# Recognition of a Surface Loop on Hypoxanthine Phosphoribosyltransferase

A loop tyrosine, offering both an aromatic face and a hydroxyl group, is the most distinctive residue of this site on bacterial hypoxanthine phosphoribosyltransferase. A 73-residue minibinder was mutated against the enzyme step by step, and each variant was compared with the current lead, the best design up to that point. All structures, and all gains, losses and neutral effects, were computed rather than measured.

Target sequence: MKNDIERVFFTEEEIEAKVKELGEQISKDFEGKDPLFVGVLKGCFVFMSDLMRHVTIPCSVDFMAVSSYKGTTSTGAVSIQKDLSQNIEGRHVVMVEDILDSGVTLSYLQNYLSARKPASITIATLMDKPSRRKAPVYAKYSCFEVPDAFVVGYGLDYNELYRNLPYIGVLKPEIYSD

Starting binder: GKKLSEKELEKLFQELYDKLKKKSDLSDKDLDKIKKEAKKQVKEIQNDPNSKKYDKKFFIKQAASAMETLANQ

Structure prediction before any mutation:
């Protein structure tokens, strides 16, 4: 697996430092609000796990699992494979993502959850690719702004591989092209 | 420098209000409520430090999205 990596983009140590900083900031901003952190599976699972251990206020967790809806991907519609197990009316929801690039799926989910009348929906992402943005999604919290590169590791995959790398690396082009 | 001025926000939300009125059965009172809330949301985003990396096109899209989301509630 390391032979497939062109270079390390963010080291394990860099990620730990940023995730800690983000967890502390969210703890300050959401003091007394009892936030519900919602991870969008599968890519978020490493980031969410580490982030939660740096959130020092009372909080709760839940997860969603979604897949592309064949034949309608241009609209951002998704199939909800696992919806929330908790009522979110009046809750302060923090959606947790590994990478925010086009924002199309996250925009759909944000609208989908807004209909349940949460008190707020805030987005926290490990990586933000604003140059790729197509939908009007805003991440209040982000650890890294990343350039246009194909990255894996720390939960991010290619064909379900590389999620277990403790760092974020750039995948060699020959691995994902043709 | 990349955020919408108060004058630009007023013009934008009037245009969005007019478009929503043409395509919906919402009352003027409901449309005014939606416009006020959507404008508040965009102003909050523009004043957030992490928003400095975005340009005016992004905030225009945020405004349109907020109007549509609130209209469907």

## Step 1: S51N

Computed binding went down with S51N, which put an amide in place of a hydroxyl in a binder loop. Neither the start nor the variant had a reliable position on the target, so contacts could not explain the decline.

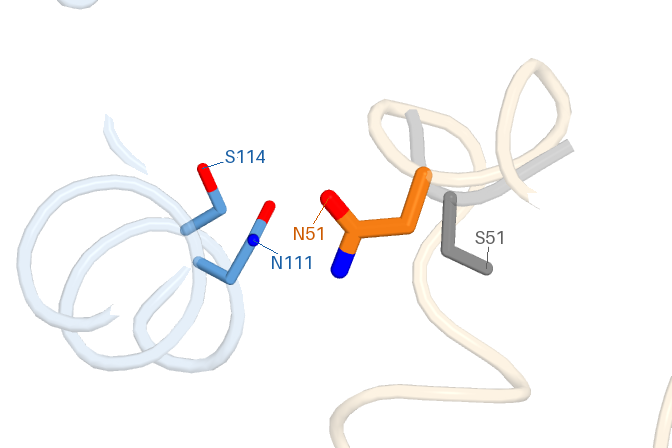
S51N near target Asn111 and Ser114, with the old binder laid onto the new pose (old side chain gray, new one orange, target residues blue). In every panel, a dashed line is a polar contact in that particular model; the text goes by what most predictions agree on, which may be fewer bonds.

## Step 2: T69Y

T69Y, in binder helix 3, was predicted to be helpful and gave a new lead. The binder now had a defined pose, with Tyr69 hydrogen-bonded to target Ser107 and resting against Ser107, Ala135 and Pro136. The long aromatic side chain probably reached surface that threonine could not.

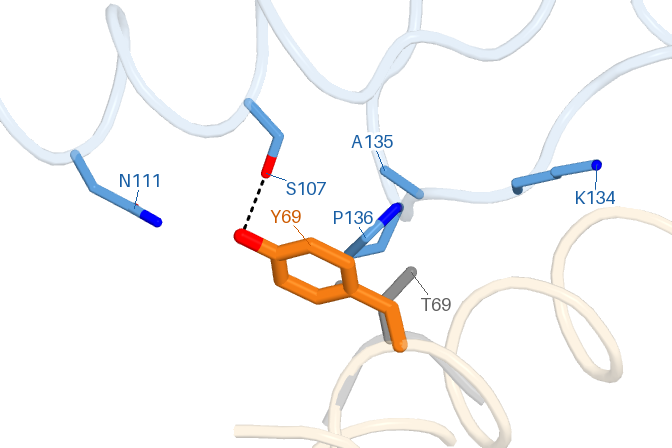
T69Y near target Ser107, Ala135 and Pro136, with the old binder laid onto the new pose.

## Step 3: Y69K

The modelled interaction got weaker with Y69K. Tyrosine had covered target Ala135 and Pro136, whereas the lysine variant could not be placed reliably. A flexible, charged chain may have suited that nonpolar patch less well than a ring.

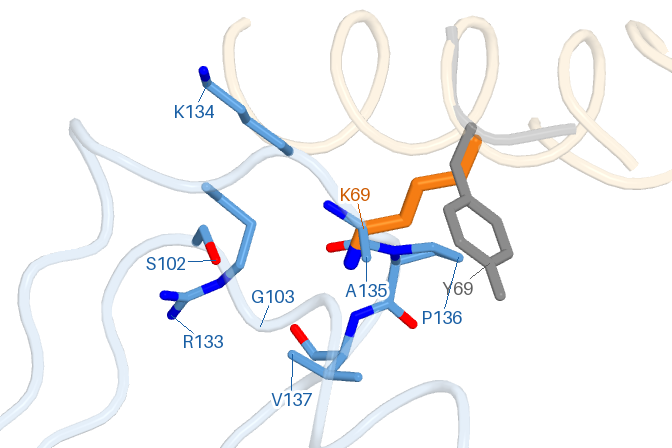
Y69K near target Lys134, Ala135 and Pro136, with the variant laid onto the earlier pose.

## Step 4: F58H

F58H, in helix 3, was predicted to be harmful. Binder Phe58 had lain against target Pro130, and with histidine the pose became uncertain. The smaller, more polar ring was presumably a poorer partner for proline here.

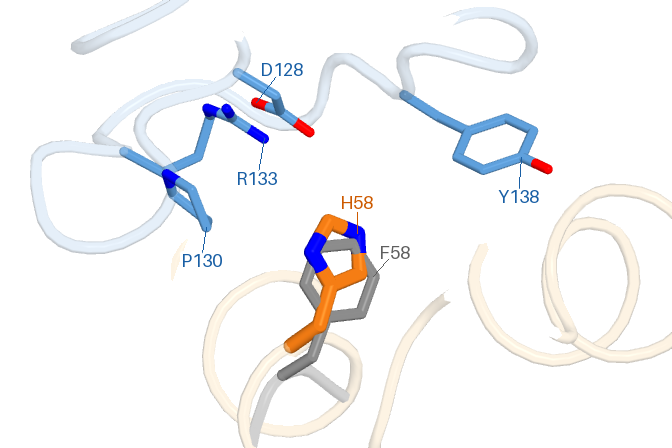
F58H with target Asp128, Pro130, Arg133 and Tyr138.

## Step 5: Y69D

With Y69D, computed binding went down. No dependable pose replaced the one in which Tyr69 met target Ser107, Ala135 and Pro136. Aspartate, short and costly to strip of water, probably could not reproduce that packing.

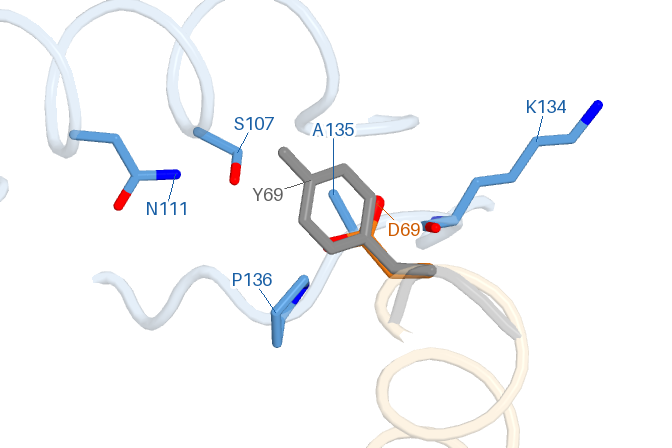
Y69D near target Ser107, Ala135 and Pro136, with the variant laid onto the earlier pose.

## Step 6: I45F

I45F, in helix 2, was predicted to be severely damaging. Binder Ile45 had packed against target Tyr138, but the variant lacked a trustworthy pose. Since both side chains are hydrophobic, size or shape was the likelier problem.

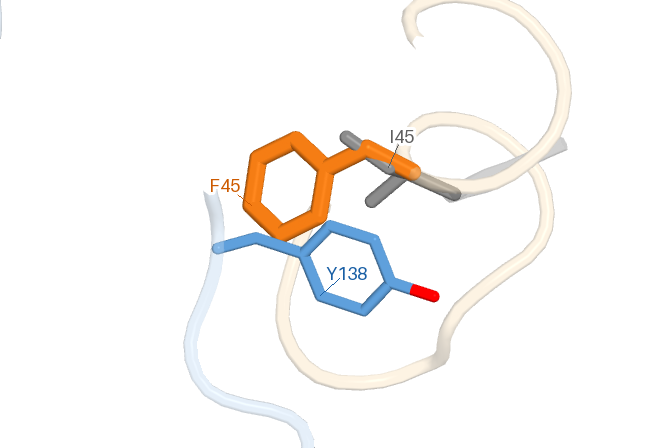
I45F with target Tyr138.

## Step 7: N50D

The loop mutation N50D made the modelled interaction much weaker. Binder Asn50 had touched target Lys140 and hydrogen-bonded to its backbone, while aspartate left the binder's position unresolved. Loss of the amide's hydrogen-bond donor may have outweighed any attraction to the lysine.

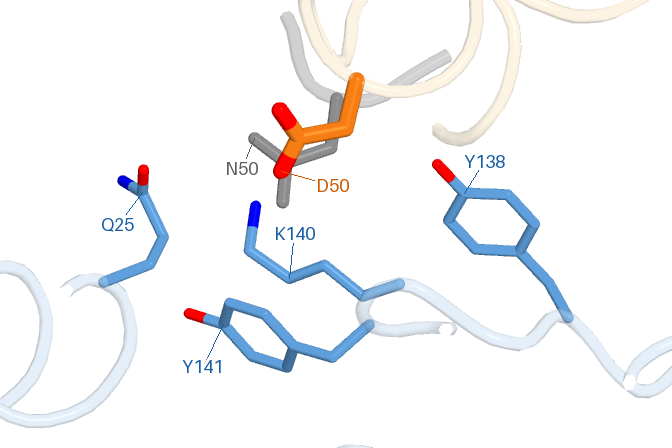
N50D with target Gln25, Tyr138, Lys140 and Tyr141.

## Step 8: Q62Y

Computed binding went up sharply with Q62Y, in helix 3, and the mutation joined T69Y in the current lead. Gln62 had hydrogen-bonded to target Arg133 and the backbone of Val137. Tyr62 instead bonded to the Pro136 backbone and covered Pro136 and Val137, a nonpolar pair well suited to a ring.

Elsewhere, binder Lys53 and Tyr54 gained hydrogen bonds to the target's Ala139 backbone, and Tyr54 met target Pro130. Binder Ser65 lost its contacts with target Arg133 and Lys134. The benefit may therefore have come partly from a wider resettling of the interface.

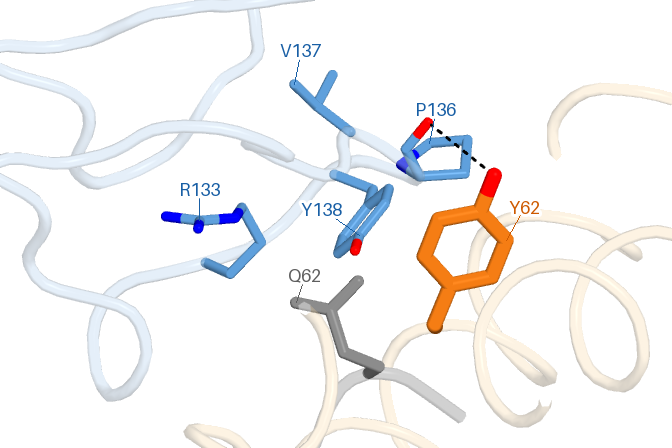
Q62Y with target Arg133, Pro136, Val137 and Tyr138.

## Step 9: A66T

A66T, in helix 3, was predicted to be very harmful. Alanine had only grazed target Pro136, and threonine made fuller contact. However, binder Asn50 exchanged its hydrogen bond to the target's Lys140 backbone for one to target Gln25. The β-branched threonine may have shifted the helix at the binder loop's expense.

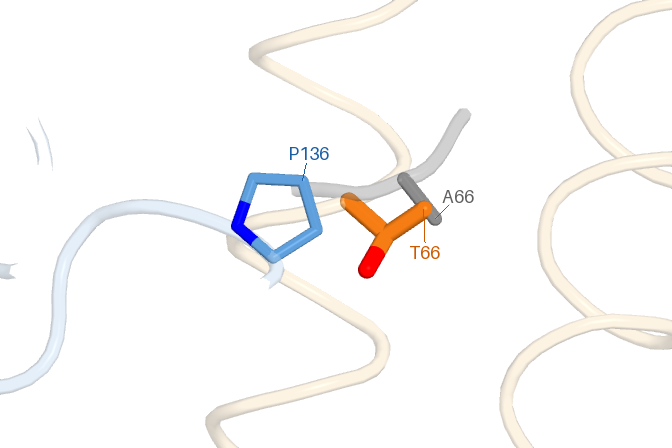
A66T with target Pro136.

## Step 10: S65L

The modelled interaction got much stronger with S65L, which was carried forward. From helix 3, Ser65 had touched only target Ala135, whereas leucine stretched along Arg133, Lys134, Ala135 and Pro136. Binder Lys61 also gained packing against target Arg133. Arginine and lysine have hydrocarbon stems, which probably made this charged stretch a good surface for leucine.

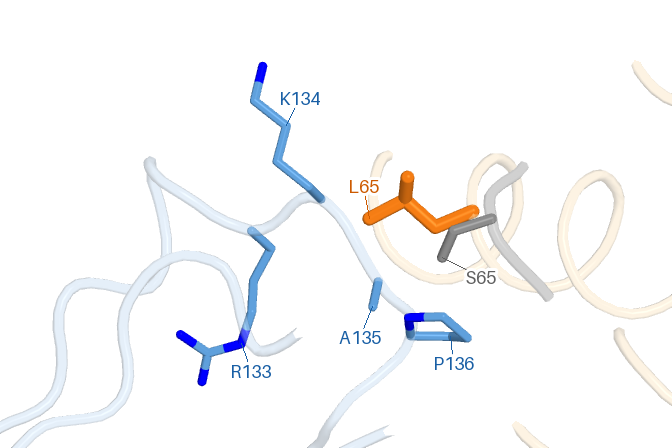
S65L with target Arg133, Lys134, Ala135 and Pro136.

## Step 11: S51F

Computed binding went down steeply with S51F. Binder Ser51 had sat against target Tyr138 and hydrogen-bonded to it through its own backbone. The variant had no reliable pose, suggesting that the loop could not hold this arrangement with a bulky ring.

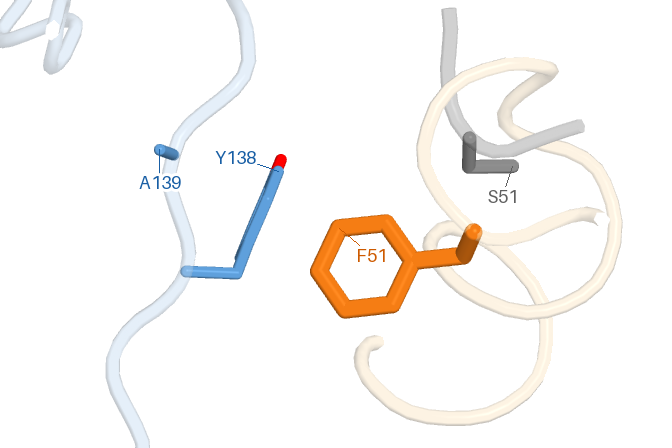
S51F with target Tyr138 and Ala139.

## Step 12: L65E

L65E was predicted to be damaging. Glutamate kept leucine's contacts with target Lys134, Ala135 and Pro136, but lost Arg133 and formed no salt bridge. Nonpolar coverage apparently mattered more here than an opposite charge.

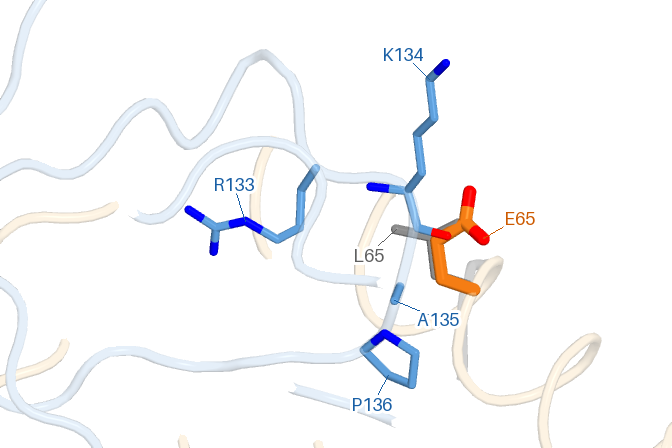
L65E with target Arg133, Lys134, Ala135 and Pro136.

## Step 13: A66K

A66K was predicted to be tolerated, with no clear gain, so the current lead kept alanine. Ala66 by now rested on target Pro136, and lysine did likewise. Unlike threonine, lysine is unbranched and favors helices, which may have let it fit.

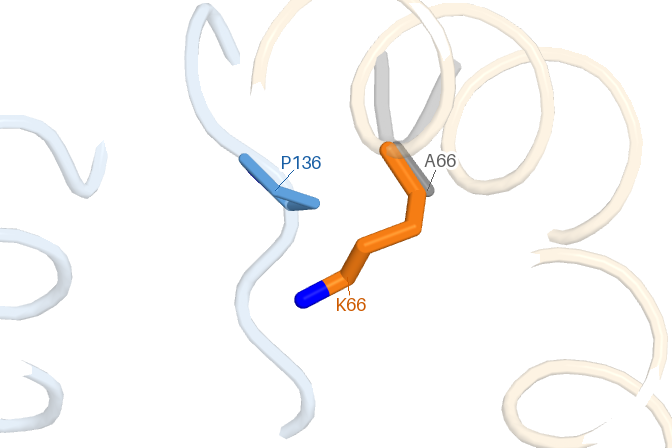
A66K with target Pro136.

## Step 14: I45W

I45W left the modelled interaction far weaker. Tryptophan, like isoleucine, contacted target Tyr138, but binder Ser51 no longer packed against that ring. Together with I45F, this suggested that aromatic bulk at position 45 crowded the arrangement around the tyrosine.

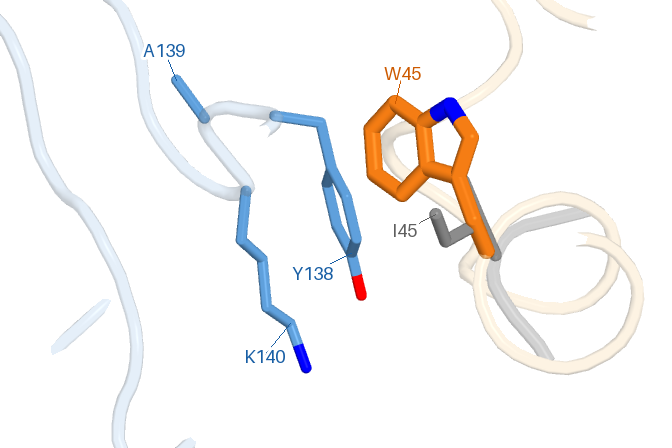
I45W with target Tyr138, Ala139 and Lys140.

## Step 15: D48V

The loop mutation D48V was predicted to be highly damaging. Binder Asp48 had made a hydrogen bond to target Tyr138 and a salt bridge with Lys140. Valine still touched both but could form neither bond. Binder Asn50 also lost its packing on Lys140, and binder Ser51 its hold on Tyr138, so the carboxylate probably helped organize the loop. A new contact between binder Phe58 and target Arg133 did not compensate.

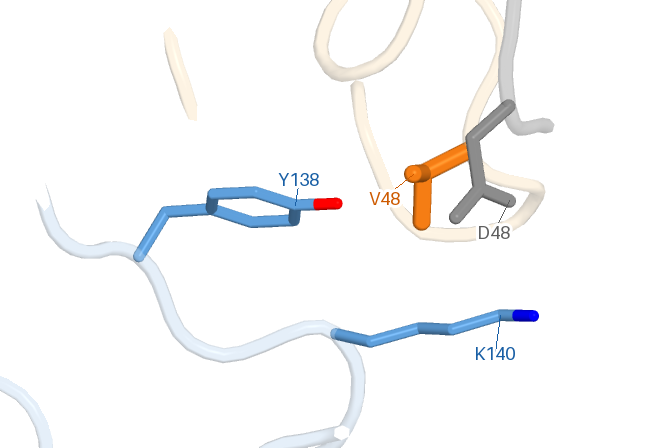
D48V with target Tyr138 and Lys140.

## Step 16: Y69H

Y69H was predicted to be harmless but no real improvement, and tyrosine stayed. In the current lead, Tyr69 contacted only target Pro136. Histidine preserved that packing and added a hydrogen bond to target Asn111, suggesting that either ring could serve.

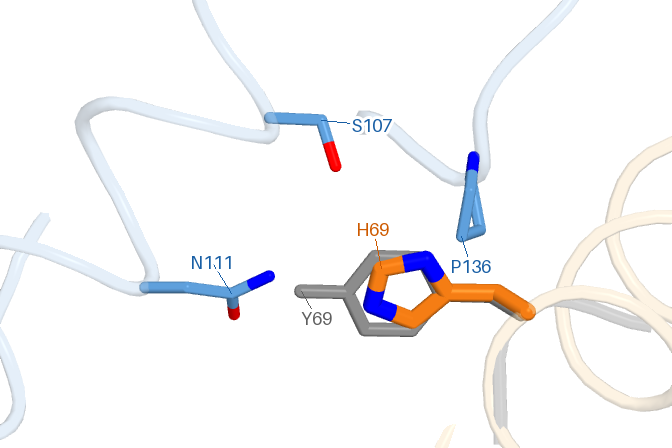
Y69H with target Ser107, Asn111 and Pro136.

## The design with T69Y, Q62Y and S65L

The best design carried T69Y, Q62Y and S65L. Its computed binding was far stronger than that of the start, and its interface was predicted with confidence.

Final binder: GKKLSEKELEKLFQELYDKLKKKSDLSDKDLDKIKKEAKKQVKEIQNDPNSKKYDKKFFIKYAALAMEYLANQ

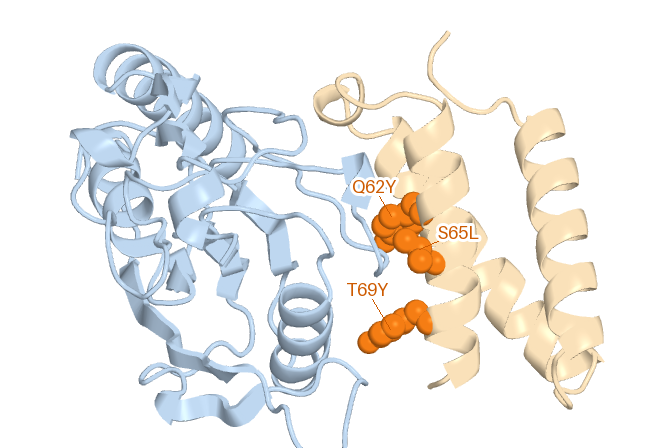
The final complex, with the target pale blue, the binder pale orange and the side chains that differ from the start as orange spheres.

## What the target asked of a binder

The predictions favored aromatic and nonpolar side chains along binder helix 3. The largest gains came from Tyr62, over target Pro136 and Val137, and Leu65, along target Arg133 to Pro136. Position 69 did best with a ring, tyrosine or histidine, against target Pro136. The early hydrogen bonds of Tyr62 and Tyr69 were absent from the final model, so packing appeared to be their lasting contribution. Binder Phe58 covered target Pro130 and Tyr138, while position 66 accepted alanine or lysine.

Around target Tyr138 and Lys140, the predictions favored keeping the binder's original residues: an aliphatic Ile45, an acidic Asp48, the amide of Asn50 and a small Ser51. Binder Lys53, Tyr54 and Lys61 added hydrogen bonds to the target backbone, but were never varied.

The changes to avoid, by these predictions, were aromatic bulk at 45, asparagine or phenylalanine at 51, valine at 48, aspartate at 50, histidine at 58 and threonine at 66. Lysine at 69 was also disfavored. Despite the site's basic residues, new acids at 50, 65 and 69 all lowered computed binding, so the predictions favored covering the target loop's nonpolar surface while preserving the polar contacts already in place.